# An antibody Fv against a Nostoc monooxygenase

## The starting design and how it sits

We begin with an antibody Fv lying across a helical face of its target, the antibiotic biosynthesis monooxygenase from Nostoc.

Target: MSSKPITVLVSVRTKPGMEEAYKKELMNVLKHVFAEPNLLNFKVNQNPHDPTRFMFYETWADKNDFETAQLNRPYRKPYLKRTKNLLAEPSQWTIWETILSLKTN

Starting design: VH: EVQLLESGGGLVQPGGSLRLSCAASGFTFSDALLSWVRQAPGKGLEWVSAIFANFDSAYYADSVKGRFTISRDNSKNTLYLQMNSLRAEDTAVYYCAKFDIKLEAIAFWGQGTLVTVSS VL: DIQMTQSPSSLSASVGDRVTITCRASQSVSDYLNWYQQKPGKAPKLLIYAANKLQSGVPSRFSGSGSGTDFTLTISSLQPEDFATYYCQQDLYSPLTFGQGTKVEIK

Modelled complex:
Amino acid sequence: MSSKPITVLVSVRTKPGMEEAYKKELMNVLKHVFAEPNLLNFKVNQNPHDPTRFMFYETWADKNDFETAQLNRPYRKPYLKRTKNLLAEPSQWTIWETILSLKTN
Amino acid sequence: EVQLLESGGGLVQPGGSLRLSCAASGFTFSDALLSWVRQAPGKGLEWVSAIFANFDSAYYADSVKGRFTISRDNSKNTLYLQMNSLRAEDTAVYYCAKFDIKLEAIAFWGQGTLVTVSS
Amino acid sequence: DIQMTQSPSSLSASVGDRVTITCRASQSVSDYLNWYQQKPGKAPKLLIYAANKLQSGVPSRFSGSGSGTDFTLTISSLQPEDFATYYCQQDLYSPLTFGQGTKVEIK
Repeated sequence: MSSKPITVLVSVRTKPGMEEAYKKELMNVLKHVFAEPNLLNFKVNQNPHDPTRFMFYETWADKNDFETAQLNRPYRKPYLKRTKNLLAEPSQWTIWETILSLKTN
Repeated sequence: EVQLLESGGGLVQPGGSLRLSCAASGFTFSDALLSWVRQAPGKGLEWVSAIFANFDSAYYADSVKGRFTISRDNSKNTLYLQMNSLRAEDTAVYYCAKFDIKLEAIAFWGQGTLVTVSS
Repeated sequence: DIQMTQSPSSLSASVGDRVTITCRASQSVSDYLNWYQQKPGKAPKLLIYAANKLQSGVPSRFSGSGSGTDFTLTISSLQPEDFATYYCQQDLYSPLTFGQGTKVEIK
């Protein structure tokens, strides 16, 4: 069985005062990410009590594609270079498999 | 079908201000990535600014940064460009443009509105 | 910023000619390269995206090739409606940048 969907949680913390600069770089990369055929969902969240903190909730159709192809896309290189000095720490991410889901109308 | 209609162009003195509007239809406005692209008379195309309509931040060309502000009103399906501290080199036809996510390219353009900055 | 240099800046050709326009990026843009056609007094029209993919409704006489830094737009048999200015445009780096344009005129 090749593709189980995965959930990726990304944690980002900017340096104080760099939130708007970071959002601009995020917009530039997300226009390419949103075109990815294996992307199922992508949410950008910002902590309302600490605006330096962002969390991305991402769902991808295929773990192997995510780990091998998605992270190596050429469009990620400008983003990584330009955001390096905007972040207080390296971004962190974890991969999860969904074991229960409830959809409400 | 996608339709984009610019308005608000005109003659303005250097240092003045002008606000351009782009009325949009034929797509879900709040999901769109929208841009302003300009063309000086007899010259090539220059990208000016872009915004996702559902995001609170935007990107600007260095030539306009600090002077121009892109914004939108999702209830009116309208994109704006506020232009302050206008200079002669801002004289151009300004196009409203829509990025097509699947193509990863600007695929739809309005007819443009002329801004002339002259004494 | 990525500089996009087109060649030639203008050319004259007859109906039926094969026309080739080149575009060079100052650094690699992978395949994030688009071609636009613009007629006088009109908005640009997307012809080619992703270096070599034809936009819906564009005639098959148009084709694109290249990757990295060197790209080509080809019109295999020029038609009267193809007299226009053509622009390449990269979309890997912000700001998005255009070539200076190539004007194709009737001989």

Every structure and every effect on binding here comes from a computer model, with nothing measured. Numbering runs sequentially along each chain. Antibody residues are called heavy or light, and all others belong to the target.

On the heavy side, CDR-H2 lays its phenylalanines along the target from Lys23 to Phe34, while CDR-H3 reaches Lys31, His32, Phe34 and Ala35. On the light side, CDR-L1 and CDR-L3 cover Pro74, Tyr75 and Pro78. The chains meet around target Lys31, which forms a salt bridge with light Asp91.

## CDR-H2 and the light loops

Our first mutant combines heavy Phe55 to Gln, light Ser30 to Val and light Ser94 to Trp. The phenylalanine rests on target Lys23 and Met27, light Ser30 touches Pro74, and light Ser94 hydrogen-bonds to Asn28 and, through its backbone, Arg82. Predicted affinity falls sharply. The model cannot place the antibody reliably, so we cannot tell which replacement is responsible.

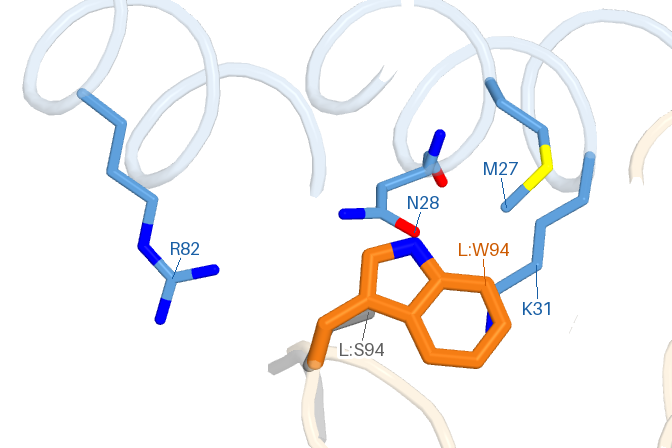
Light Ser94 to Trp is laid onto the earlier pose, with the old side chain gray, the new one orange, and target Met27, Asn28, Lys31 and Arg82 blue. Here and below, any dashes link polar atoms that lie close in one sampled model; the text follows the consensus of the predictions, so the two can differ.

Now take heavy Phe52 to Val alone. The ring lies against target Met27, Leu30, Lys31 and Phe34. This mutant is far less likely to bind, by the model, and no dependable complex emerges. Valine is hydrophobic too, but probably too short to cover this patch.

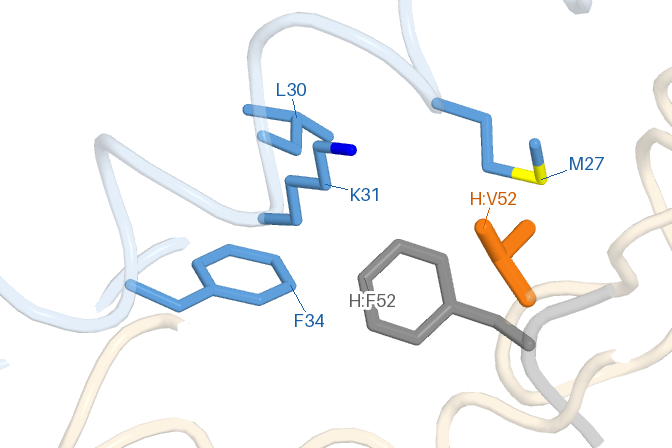
Heavy Phe52 to Val is overlaid on the earlier pose beside target Met27, Leu30, Lys31 and Phe34.

Next come heavy Phe55 to Val, light Asp91 to Ala and light Ser94 to Thr. The original residues supply, respectively, packing on target Lys23 and Met27, the salt bridge to Lys31, and hydrogen bonds to Asn28 and Arg82. The predicted effect is strongly negative, and the placement is again uncertain. Losing a ring and a charge pair together may be too much. We still have the starting design as our working design.

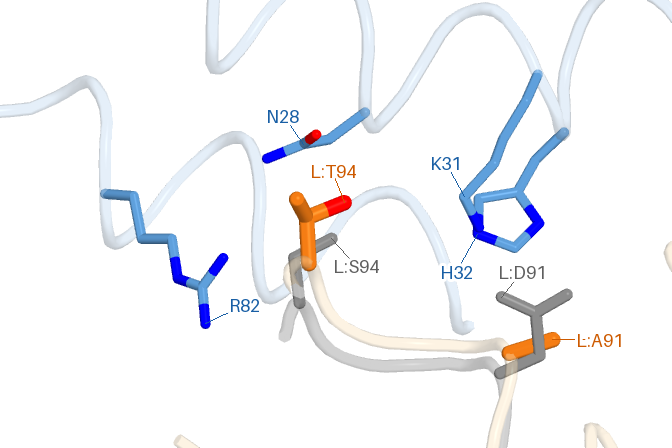
Light Ser94 to Thr and Asp91 to Ala appear with target Asn28, Lys31, His32 and Arg82.

## The edges of the heavy-chain footprint

Consider heavy Ser57 to Thr, heavy Leu103 to Lys and light Asn52 to Ser. Only heavy Ser57 has a persistent contact, with target Lys23. Predicted affinity rises, and all three replacements enter the working design. The threonine reaches Lys24 as well as Lys23, while the other two stay off the target. Heavy Lys102 now rests on Ala35 and hydrogen-bonds to the backbone of Phe34 and Glu36. The added methyl group or a shift in CDR-H3 could explain the gain.

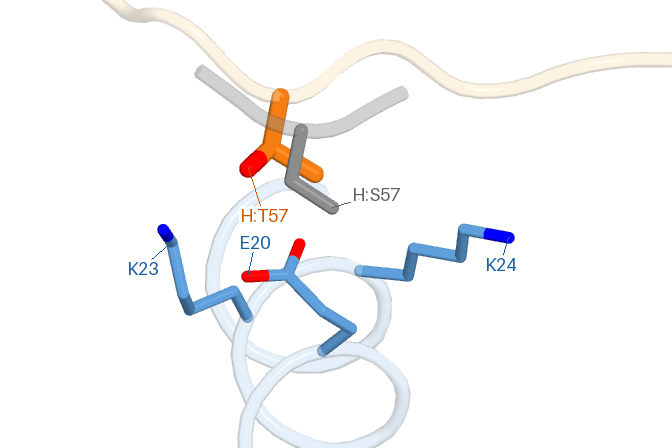
Heavy Ser57 to Thr is shown near target Glu20, Lys23 and Lys24.

What about heavy Ile101 to Pro? The isoleucine leans on target Phe34. Predicted affinity is much lower. Proline touches Ala35 instead, and neighbouring heavy Lys102 loses its Ala35 contact and its bond to the Phe34 backbone. Proline restricts the backbone, so it probably distorts the loop as well as removing useful packing.

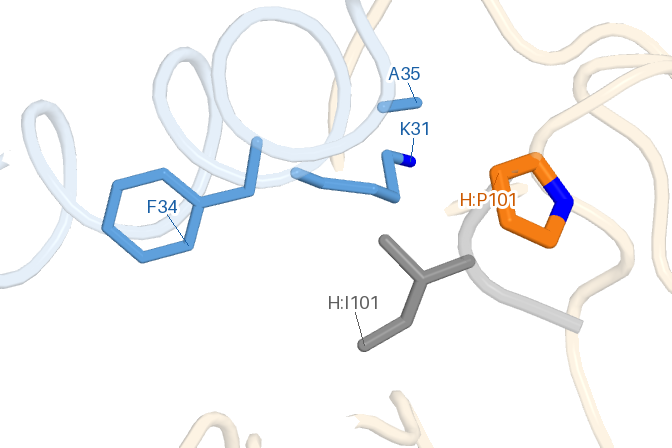
Heavy Ile101 to Pro is drawn with target Lys31, Phe34 and Ala35.

## CDR-L3 and the patch around target Met27

We turn to light Tyr93 to Asp, where the tyrosine sits against target Pro78. The predicted effect is positive, and we keep the replacement. Aspartate still touches Pro78, and adds a hydrogen bond to Asn28 and a salt bridge to Arg82. Here the credit belongs to one replacement, whose carboxylate seems to suit the nearby amide and positive charge.

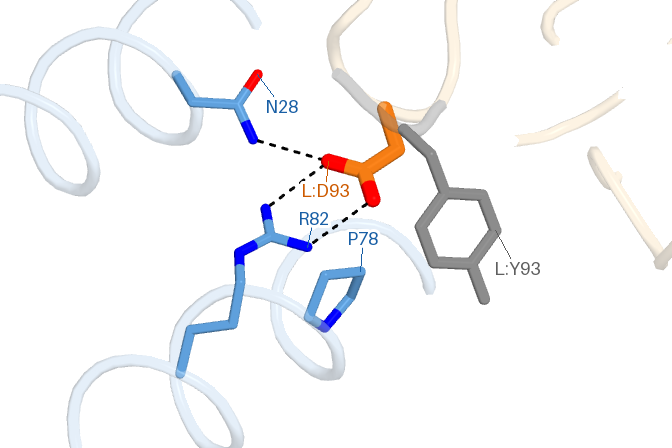
Light Tyr93 to Asp appears among target Asn28, Pro78 and Arg82.

The next mutant carries heavy Ala50 to Val, heavy Phe52 to Leu, light Asp93 to Val and light Leu96 to Met. Heavy Ala50 and light Leu96 only graze target Met27 and Lys31, respectively, whereas the ring covers both and the aspartate pairs with Arg82. Predicted affinity falls steeply, with no convincing arrangement to inspect. Loss of the ring and the salt bridge is a plausible cause.

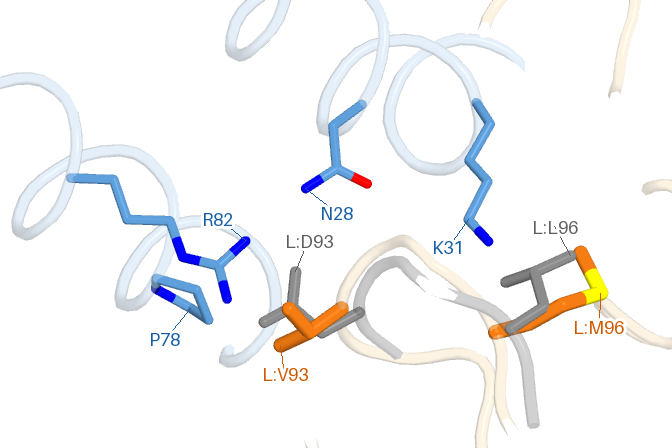
Light Asp93 to Val and Leu96 to Met are shown with target Asn28, Lys31, Pro78 and Arg82.

Now we have heavy Phe52 to Trp, light Asp93 to Tyr and light Ser94 to Thr. The phenylalanine covers target Met27, Lys31 and Phe34, and both light residues hydrogen-bond to Asn28. This mutant is less likely to bind, by the model. Tryptophan keeps the same partners and threonine keeps its bond, but tyrosine merely rests against Arg82. That suggests the missing carboxylate is the main cost.

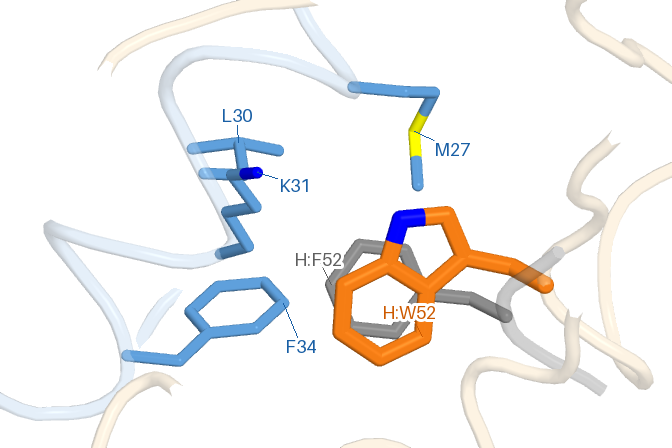
Heavy Phe52 to Trp is seen beside target Met27, Leu30, Lys31 and Phe34.

Take heavy Leu33 to Thr, Ile51 to Met and Phe52 to Thr, together with light Leu92 to Glu. Heavy Leu33 and Phe52 touch target Lys31, heavy Ile51 skims Met27, and light Leu92 lies on Pro74 and Tyr75. Predicted affinity is far lower, and the model settles on no clear complex. Making several hydrophobic contact residues polar probably weakens packing on both chains.

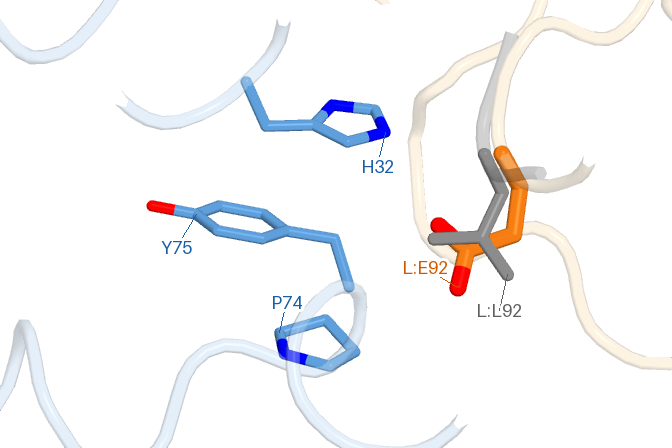
Light Leu92 to Glu is laid onto the earlier pose near target His32, Pro74 and Tyr75.

## Along the target from Lys23 to Glu36

Here the replacements are heavy Phe55 to Glu, heavy Lys102 to Phe and light Leu96 to Phe. Heavy Phe55 contacts target Lys23 and Met27, the lysine bonds to the backbone of Phe34 and Glu36, and the leucine brushes Lys31. The predicted effect is strongly negative. Without a trustworthy structure, we can only suspect the lost packing and backbone bonds.

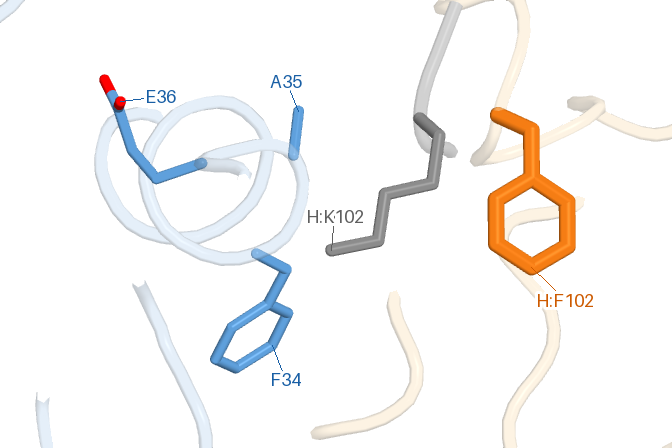
Heavy Lys102 to Phe is overlaid on the earlier pose with target Phe34, Ala35 and Glu36.

Across the interface, we have light Tyr32 to Asp, Leu92 to Trp and Ser94 to Asn. The tyrosine touches target His32 and Tyr75, the leucine Pro74 and Tyr75, and the serine Asn28. Predicted affinity is essentially unchanged, so the working design stays. Light Asp32 hardly reaches the target, tryptophan keeps the leucine's contacts, and asparagine adds a hydrogen bond to Lys31. Gains and losses may cancel.

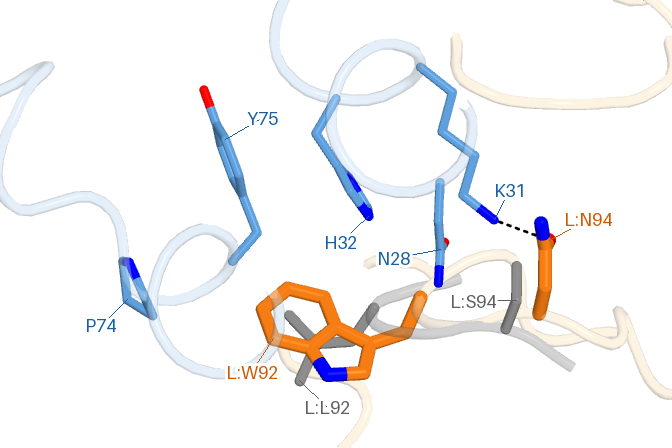
Light Leu92 to Trp and Ser94 to Asn appear with target Asn28, Lys31, His32, Pro74 and Tyr75.

Another mutant joins heavy Phe52 to Trp with light Asp31 to Ser, Asp93 to Tyr and Ser94 to Thr. Light Asp31 has no lasting target contact, while the others hold the Met27 patch, Asn28 and Arg82. Predicted affinity falls. The tyrosine hydrogen-bonds to Glu25 and Arg82 but cannot form the salt bridge, threonine nearly loses Asn28, and heavy Lys102 lets go of Phe34 and Ala35. New hydrogen bonds, including those from heavy Tyr59 to the target backbone, apparently do not compensate.

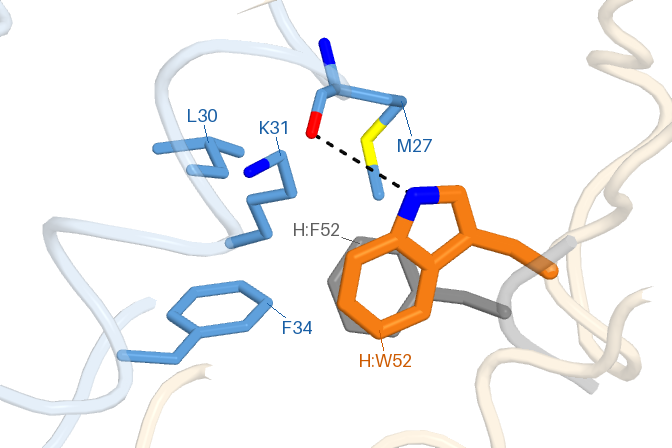
Target Met27, Leu30, Lys31 and Phe34 are drawn with heavy Phe52 to Trp.

Now consider heavy Ile51 to Leu, heavy Lys102 to Tyr, light Tyr32 to Ile and light Ser94 to Asn. In turn, the old residues graze target Met27, bond to the backbone around Ala35, cover His32 and Tyr75, and bond to Asn28. This mutant is much less likely to bind, by the model. Asparagine again reaches Lys31, but heavy Tyr102 makes no backbone bonds and light Ile32 misses Tyr75. Since an earlier mutant tolerates losing light Tyr32, suspicion falls mostly on losing the lysine, whose amino group suits backbone carbonyls.

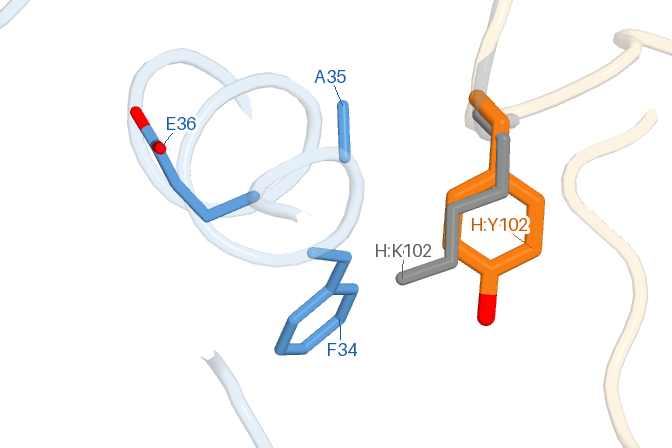
Heavy Lys102 to Tyr is shown beside target Phe34, Ala35 and Glu36.

Next are heavy Thr57 to Glu, Ala58 to Trp, Tyr59 to Phe and Glu104 to Leu. The threonine bonds to target Glu20 and touches Lys23 and Lys24, the alanine and tyrosine lie by Met27, and the glutamate hydrogen-bonds to His32. Predicted affinity falls a long way. Heavy Glu57 shifts to Met27, the tryptophan finds almost nothing, and heavy Phe59 meets Met27 and Asn28. Heavy Leu104 touches Lys31 and His32 without a hydrogen bond. The new packing seems a poor exchange for the polar contacts.

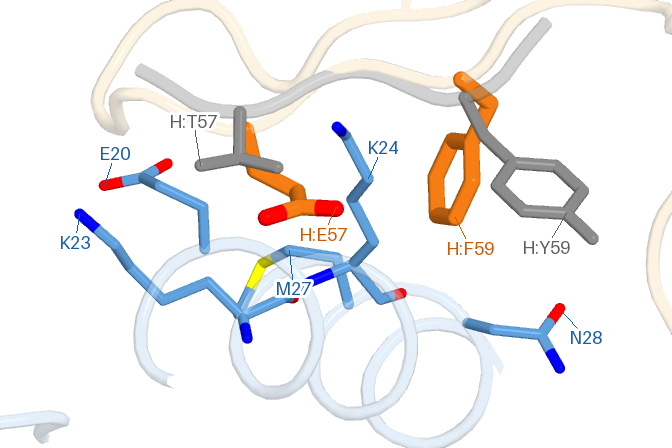
Heavy Thr57 to Glu and Tyr59 to Phe appear with target Glu20, Lys23, Lys24, Met27 and Asn28.

## Around target Asn28 and Lys31

We move to heavy Ala50 to Leu, heavy Phe55 to Leu, light Asp93 to Asn and light Ser94 to Gly. Both heavy residues lie by target Met27 and both light residues bond to Asn28, with the aspartate also pairing with Arg82. The predicted effect is large and negative. Bonds to Asn28 survive, but the salt bridge disappears, heavy Leu55 loses steady contact, and heavy Leu50 only skims the surface. Both the charge and the ring may matter, though this mutant cannot separate them.

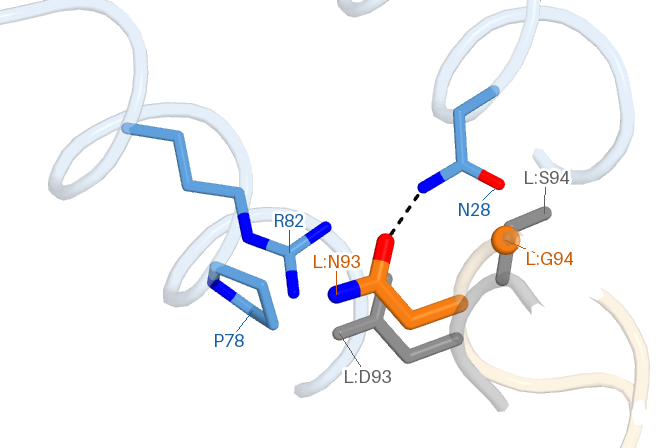
Light Asp93 to Asn and Ser94 to Gly are drawn with target Asn28, Pro78 and Arg82.

Take heavy Leu33 to Tyr, Ile51 to Leu and Phe99 to Tyr, plus light Ser94 to Asp. Heavy Leu33 touches target Lys31, the isoleucine grazes Met27, the phenylalanine currently has no stable contact, and the serine bonds to Asn28. Predicted affinity is higher, and all four join the working design. Both tyrosines lie against Lys31, with heavy Tyr33 also reaching Met27. Light Asp94 holds Asn28 through its backbone and takes over the Lys31 salt bridge from light Asp91. Rings along the lysine's hydrocarbon stem and an acid at its tip plausibly suit it, but the credit is shared.

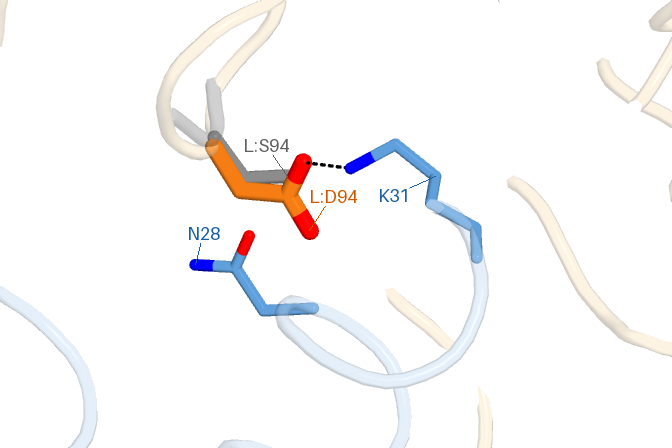
Light Ser94 to Asp is shown with target Asn28 and Lys31.

Now come heavy Tyr33 to Leu, light Asp93 to Tyr and light Asp94 to Ser. The heavy tyrosine spans target Met27 and Lys31, and the aspartates pair with Arg82 and Lys31. Predicted affinity is much lower. Leucine misses Met27, light Tyr93 keeps only Pro78, and serine bonds to Asn28 and Arg82. Light Asp91 recovers its bridge to Lys31, but that seems too little to offset the lost charges and packing.

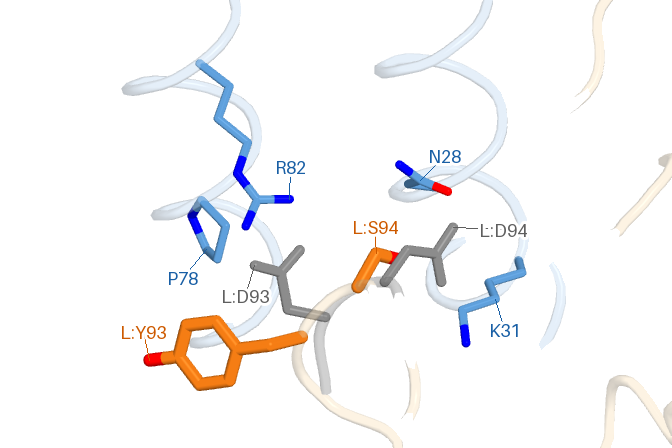
Light Asp94 to Ser and Asp93 to Tyr appear among target Asn28, Lys31, Pro78 and Arg82.

What about heavy Tyr99 to Asp? The ring rests on target Lys31. The predicted effect is about neutral, and we retain the tyrosine. Aspartate makes no lasting contact, while light Asp91 again bridges to Lys31. Either this ring contributes little or the restored bridge makes up for it.

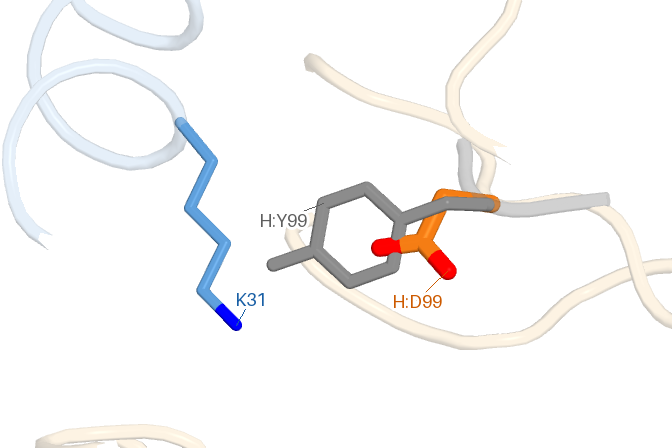
Heavy Tyr99 to Asp is seen with target Lys31.

## The whole interface

The best design carries heavy Leu33 to Tyr, Ile51 to Leu, Ser57 to Thr, Phe99 to Tyr and Leu103 to Lys, with light Asn52 to Ser, Tyr93 to Asp and Ser94 to Asp. Its predicted affinity is far higher than at the start, and the model is confident of its interface.

Final design: VH: EVQLLESGGGLVQPGGSLRLSCAASGFTFSDAYLSWVRQAPGKGLEWVSALFANFDTAYYADSVKGRFTISRDNSKNTLYLQMNSLRAEDTAVYYCAKYDIKKEAIAFWGQGTLVTVSS VL: DIQMTQSPSSLSASVGDRVTITCRASQSVSDYLNWYQQKPGKAPKLLIYAASKLQSGVPSRFSGSGSGTDFTLTISSLQPEDFATYYCQQDLDDPLTFGQGTKVEIK

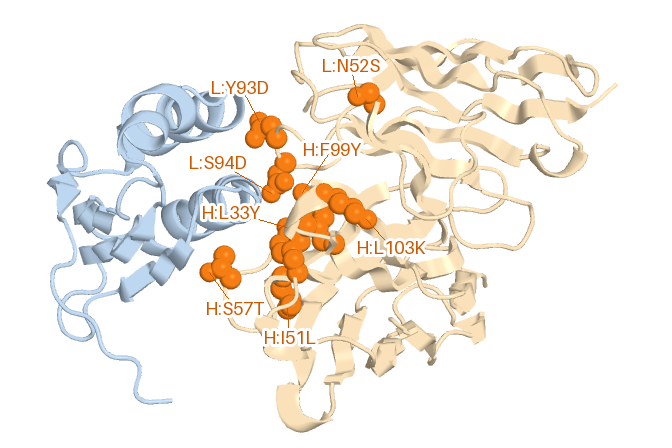
The final complex shows the target in pale blue and the antibody in pale orange, with side chains that differ from the start as orange spheres.

So what does this target want? The predictions favor acids in CDR-L3 facing its positive charges. The clearest case is light Asp93, between target Asn28 and Arg82. Light Asp94 beside Lys31 also looks favorable, as do heavy Tyr33 and Thr57, although each arrives with other replacements.

They also favor aromatic cover from target Lys23 to Phe34, especially heavy Phe52 and probably heavy Phe55, and a large hydrophobic residue at light 92 against Pro74 and Tyr75. In CDR-H3, they favor heavy Ile101 against Phe34 and, less certainly, heavy Lys102 near the target backbone and heavy Glu104 bonding to His32. Heavy 99 is more forgiving.

By these predictions, we should avoid shrinking the CDR-H2 rings, putting proline at heavy 101, removing the charge at light 93, or trading the polar contacts of CDR-H3 for hydrophobic bulk.